# Nanobody recognition of a TRM10-type methyltransferase

The target is the SAM-dependent MTase TRM10-type domain-containing protein from Thermoprotei.

Target sequence: MNKKRGIKIIVENLEESISKWLYIEYKNLARLVGKENVLFTNIKGEYEYRCMKKITDNVFKESISSLTFKESRLIVLDPDACEPLKTTDFTGDTIVLIGGIMGDFPPKHRTRLEISSKIKNENFKEVIFRNLGSGQFPIDMAGLVALMVFNGTELEKIDIIYGLEIEVGKNNSIYLPYAYPLIEGKPAISEEEIEYLKKRIIEDEINLIINQG

Starting nanobody, numbered sequentially along the chain: QVQLVESGGGPVEAGGSLRLSCAASGRTDGGFPMAWFRQAPGKEREFLSVLGESGTPLSIADSVKGRFTMSRDPAKITVYLQMNGLKPEDTAVYYCAAVTRAGIINHDDPSSYDDWGQGTQVTVSS

A model of the two together, with the target as the first chain:
Amino acid sequence: MNKKRGIKIIVENLEESISKWLYIEYKNLARLVGKENVLFTNIKGEYEYRCMKKITDNVFKESISSLTFKESRLIVLDPDACEPLKTTDFTGDTIVLIGGIMGDFPPKHRTRLEISSKIKNENFKEVIFRNLGSGQFPIDMAGLVALMVFNGTELEKIDIIYGLEIEVGKNNSIYLPYAYPLIEGKPAISEEEIEYLKKRIIEDEINLIINQG
Amino acid sequence: QVQLVESGGGPVEAGGSLRLSCAASGRTDGGFPMAWFRQAPGKEREFLSVLGESGTPLSIADSVKGRFTMSRDPAKITVYLQMNGLKPEDTAVYYCAAVTRAGIINHDDPSSYDDWGQGTQVTVSS
């Protein structure tokens, strides 16, 4: 389906501070879906607010609990929801809500507890809850999967890996226990995230050498 | 958390072979890195081999290279350690271990592994 407008996504930030790792994922989400198509809410720290404004102008200190979209259907992405996201869920003006929190493994249900209590049904035309299958997606990957479904790909047709190993050296690797869609046979994790994680390992090794214990 | 159960240990003659199995439970959405370690009496736990989530060989200890082969079943829940050319110095308790949290894995470092099995005894007679 050839759409003239992109998907609309709200990310409700749930971390007290925005780590470099989380910032990289927020930035990649905006790149993947278009910075005009993403809103970041609940950005309460002044420093974080200014940093997020470098990604997009759509940065709000207010939580989703204070925002009203009377003409929009809200799809809350919730791993505890009973039904998976479907292409037919995107009817009319539709907004996808993603909780901005680094993933737990195993899941600890923090999304349902921290987002569901904030949603006021009267602020939206309709509120529905959907899962993205059994895996836990990083925020940018959840947005990418939502975009693929918005563009007409059913969730069960998306190739997804569960768990990602990144080889760093002869005797080290990085394990990420999250779900990643495959694009052209490769996990859709950004190169910036990979570079960041590899750089942290190198810096940790240098610190160990300097700190003689 | 995952539960790991090793099996396949026992007595074997020098030069013989054994295949150890490690079954994981408590997780349904795929595999994770899994490793074999062993511990002989009075010695520290020794790294043997680790496979990544997809079954990709990540690392194997030089002391067993060419004699031991690690593999993973298609459902990614069970890993195997095929041990050939067994020697009396291979006598040890063999442990399966898994990485289930995000982080850095130093392949031969037991502290990188979050979950451990109870072990299975291998005894190689001369």

All structures and binding outcomes are computational estimates, and none has been measured.

## 1. H107S

H107S may make the nanobody bind less strongly than its parent, the best design so far, according to the prediction. Serine keeps the CDR3 backbone hydrogen bond to target N171, but loses histidine's packing against N171 and N172 and its hydrogen bond to S173. It is probably too short to reach, and the mutation is dropped.

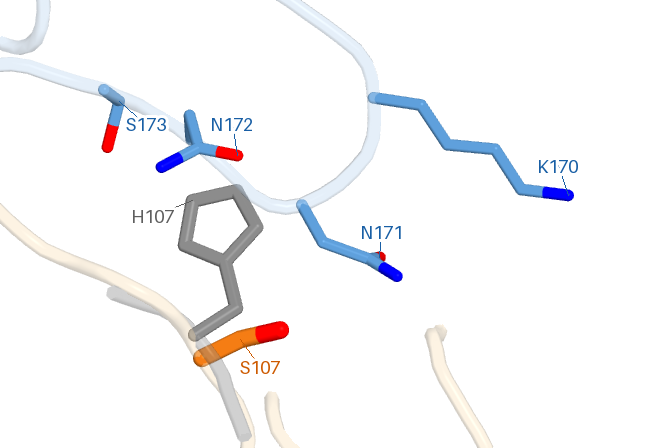
H107S beside target K170 to S173, with the old side chain gray, the new one orange and target residues blue. In every panel, a dashed line is a polar contact in that particular model; only those that persist from model to model count as bonds in the text.

## 2. S54W and N106V

S54W with N106V leaves the nanobody a much weaker predicted binder, and neither is kept. The CDR2 tryptophan reaches target I161, while valine cannot reproduce asparagine's hydrogen bond to target N172. Either the added bulk or the lost bond could be responsible.

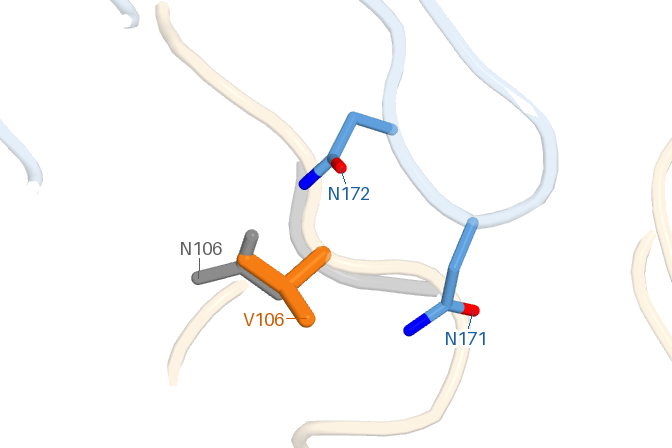
N106V beside target N171 and N172.

## 3. D29F

For D29F, the prediction is little change in binding. The CDR1 aspartate only grazes the target, whereas phenylalanine rests against its S134 and Y162. This extra contact brings no evident benefit, so the parent stands.

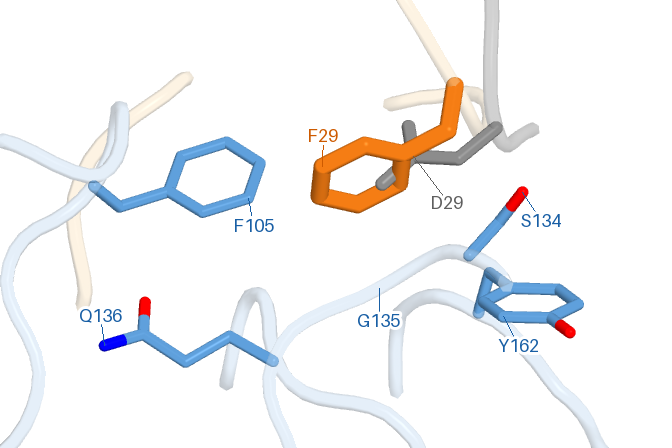
D29F near target F105, S134, G135 and Y162.

## 4. V99L and H107Q

Relative to the parent, V99L with H107Q is expected to bind far worse, and both are discarded. In the parent, V99 lies against target Y175 and H107 engages target N171 to S173. The mutant cannot be placed reliably on the target, so its contacts offer no explanation.

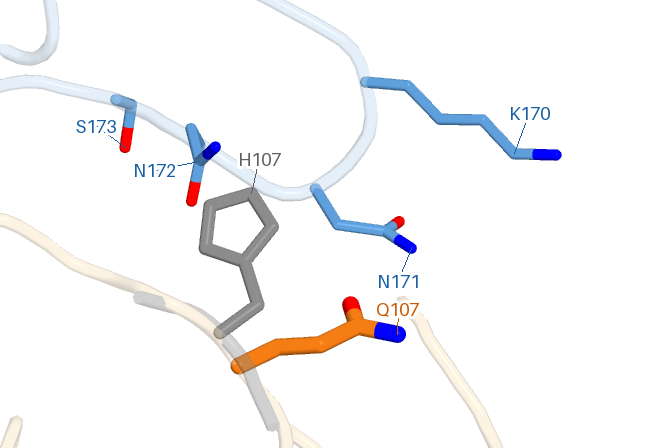
H107Q beside target K170 to S173.

## 5. G30I

When G30I is introduced, the modelled complex is tighter. Glycine in CDR1 merely brushes target Y162, but isoleucine nestles among target F105, Y162, G163, P177 and Y178. Neighbouring binder G31 also gains a backbone hydrogen bond to Y162. Covering this largely nonpolar patch plausibly explains the gain, and the mutant becomes the parent.

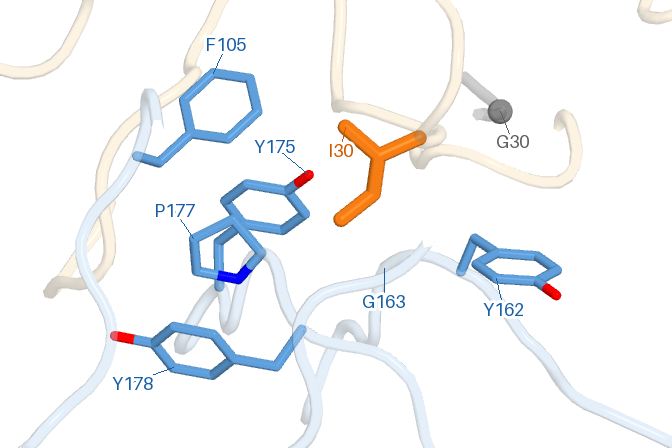
G30I among target F105, Y162, G163, P177 and Y178.

## 6. I30L and T56G

I30L with T56G is predicted to leave potency about equal, and the parent is retained. Leucine still meets target F105, Y162 and P177, though not G163 or Y178, suggesting that the patch accepts another aliphatic shape. In CDR2, glycine removes a marginal contact with target E167, which binder L58 also ceases to touch.

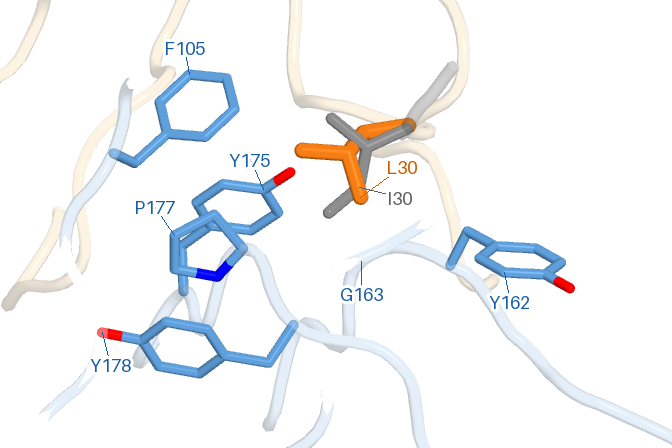
I30L among target F105, Y162, P177 and Y178.

## 7. I30G and D108G

I30G with D108G leaves a weaker predicted binder, which is set aside. The reversion uncovers the nonpolar patch and loses the bond between binder G31 and target Y162, undoing the earlier gain. D108G removes a hydrogen bond to target N171, but its separate cost is unknown.

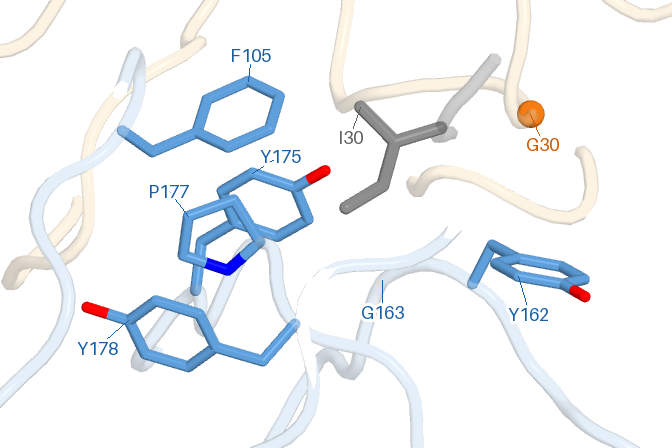
I30G among target F105, Y162, P177 and Y178.

## 8. P33I and D108L

The computed verdict on P33I with D108L is reduced binding, so neither is adopted. Isoleucine retains proline's contacts with target E165 and Y175, while leucine touches target N171 without hydrogen bonding. Binder I30 and F32 lose their packing against target P177 and Y175 respectively, hinting that CDR1 shifts without its proline.

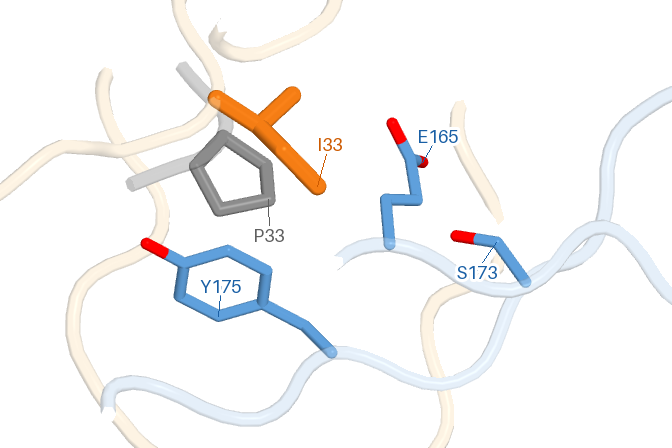
P33I beside target E165, S173 and Y175.

## 9. N106R and H107R

Compared with the parent, N106R with H107R is expected to bind about the same. Binder R106 forms a salt bridge with target E205, and R107 pairs with target E165 and E167. Histidine's contacts with target N172 and S173 disappear, however. Those losses and the cost of desolvating charges may cancel the benefit, and the parent stays.

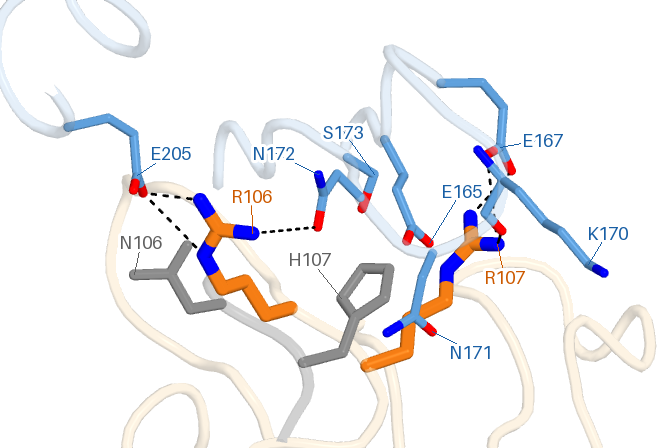
N106R and H107R near target E165, E167, N171 and E205.

## 10. G31A and I105Y

With G31A and I105Y in place, the predicted complex is tighter, and both are carried forward. Alanine preserves glycine's hydrogen bonds to target Y162 and Y175. The CDR3 tyrosine keeps the backbone bond to target S173 and the contact with Y175, adds packing against E165 and S173, and hydrogen bonds to E165. A ring with a polar tip seems suited to this mixed surface, although alanine may also contribute.

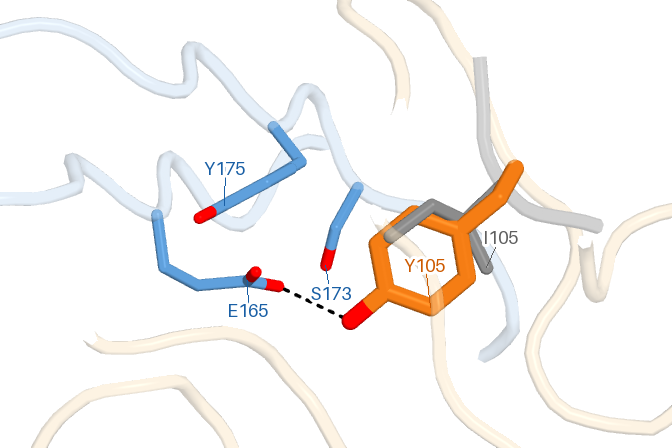
I105Y beside target E165, S173 and Y175.

## 11. I30R and V99S

I30R with V99S is predicted to render the nanobody far less potent, and both are rejected. Of isoleucine's partners, arginine retains only target P177, while serine scarcely reaches target Y175. Polar replacements thus erode two nonpolar contacts at once, which may explain the size of the loss.

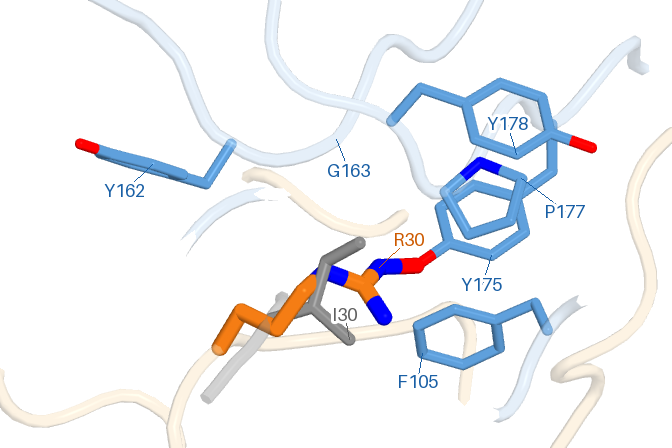
I30R among target F105, Y162, P177 and Y178.

## 12. F32L and S54W

F32L with S54W yields a weaker binder in the model, leaving the parent unchanged. Leucine still touches target Y175 and tryptophan again reaches target I161, but binder I30 loses target Y178 and binder E53 loses target G163. Both mutants containing W54 fare poorly, though neither isolates its effect.

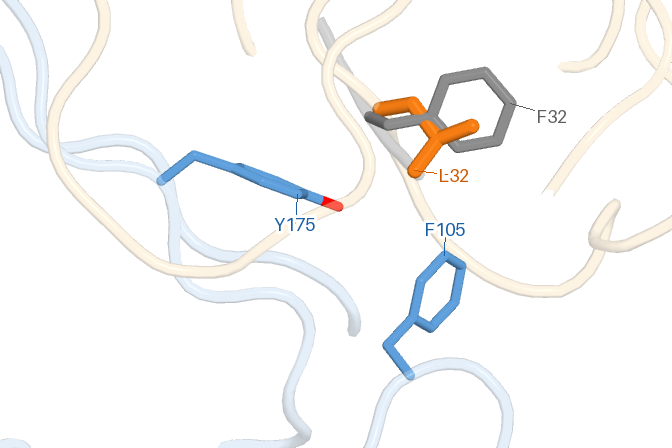
F32L near target F105 and Y175.

## 13. I30S and Y105M

For I30S with Y105M, the calculation points to reduced binding, and neither is retained. Serine keeps only target Y162 from the nonpolar patch. Methionine holds on to target S173 but gives up tyrosine's contacts with E165 and Y175. Either loss could weaken the interface.

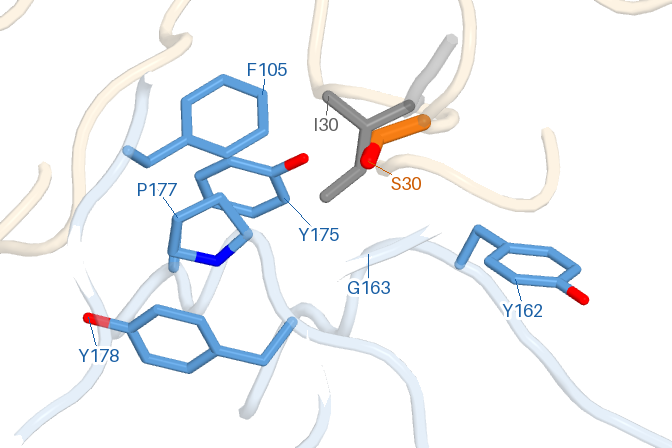
I30S among target F105, Y162, P177 and Y178.

## 14. E53P and I104F

Relative to the parent, E53P with I104F is expected to bind better, and this mutant replaces it. Proline trades contact with target L164 for Y175 and removes a negative charge beside target E165. Phenylalanine keeps the contact with target I201 and extends to N172. Relief of repulsion and broader packing are both plausible causes, and cannot be separated here.

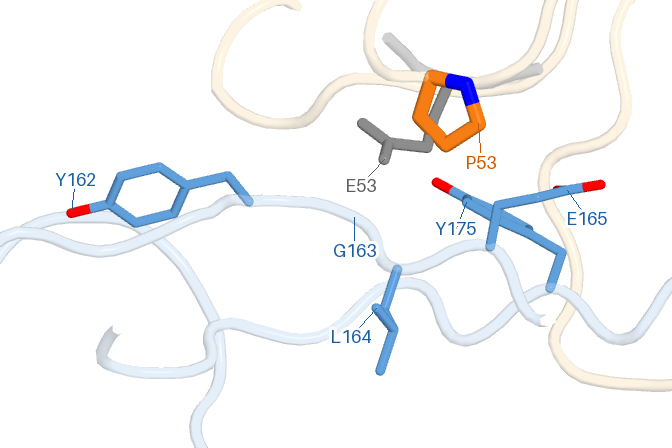
E53P beside target G163, L164, E165 and Y175.

## 15. P53Q and F104E

When P53Q and F104E are introduced, the computed complex is weaker, so both are dropped. Glutamine hydrogen bonds to the backbone of target G163, and glutamate to target N172, but packing against target I201 is lost. The new bonds may not repay the loss of that nonpolar contact and of proline's rigidity.

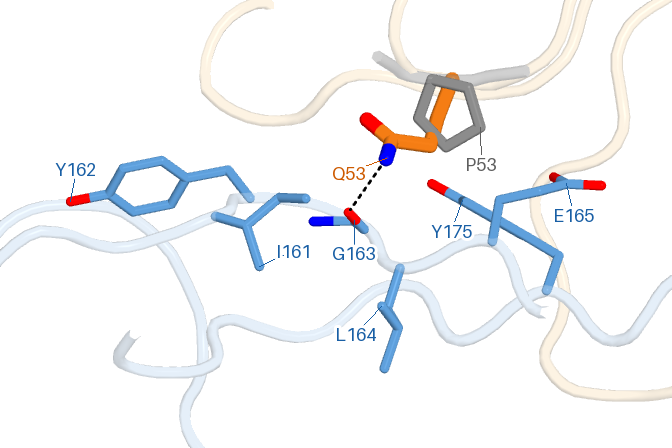
P53Q beside target G163, L164, E165 and Y175.

## 16. P33L and Y105W

P33L with Y105W is predicted to make the nanobody much less potent, and neither is kept. Leucine maintains contact with target Y175, while tryptophan loses the hydrogen bond to target E165. CDR1 also rearranges: binder I30 leaves target Y162, G163 and P177, as binder A31 settles against Y162 and P177. As with P33I, removing proline may displace I30, though the larger ring could share the blame.

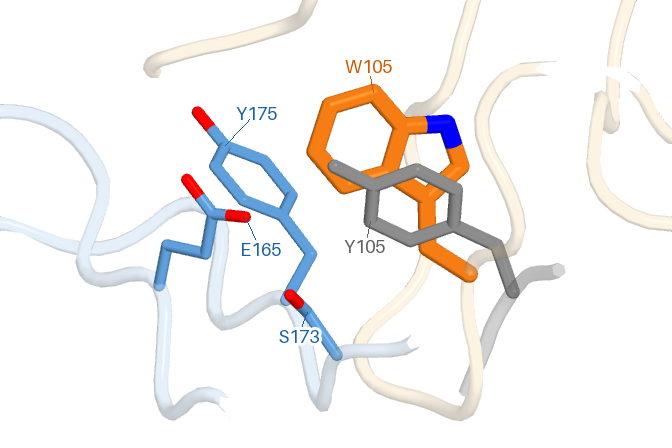
Y105W beside target E165, S173 and Y175.

## What the target favors

The best design is mutant 14, carrying G30I, G31A, E53P, I104F and I105Y. It is predicted to bind far better than the starting nanobody, with a confidently modelled interface.

Final sequence: QVQLVESGGGPVEAGGSLRLSCAASGRTDIAFPMAWFRQAPGKEREFLSVLGPSGTPLSIADSVKGRFTMSRDPAKITVYLQMNGLKPEDTAVYYCAAVTRAGFYNHDDPSSYDDWGQGTQVTVSS

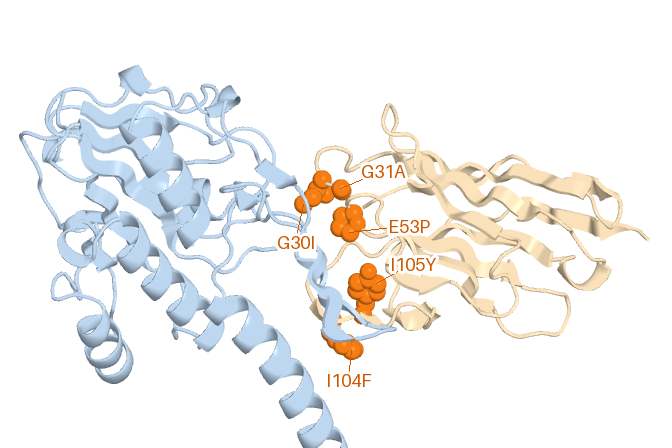
The final complex, with the target pale blue, the binder pale orange and the mutated side chains as orange spheres.

The predictions favor a binder whose backbone hydrogen bonds to the target's, through A31 to target Y162 and through G103, Y105 and H107 to target Y175, S173 and N171. The clearest side-chain preference is for an aliphatic residue at binder position 30, isoleucine or perhaps leucine, covering the patch around target Y162 and P177. At binder position 107, histidine is preferred to serine.

Paired mutations suggest further preferences in the binder: tyrosine at 105 to bond with target E165, phenylalanine at 104 against target I201, and P33, P53 and V99 around target Y175. The predictions disfavor mutants with small or charged residues at 30, replacements for P33 or V99, tryptophan at 54, or no hydrogen bond from 108 to target N171. Added salt bridges and hydrogen bonds bring no assured gain in predicted binding when they come at the expense of existing packing.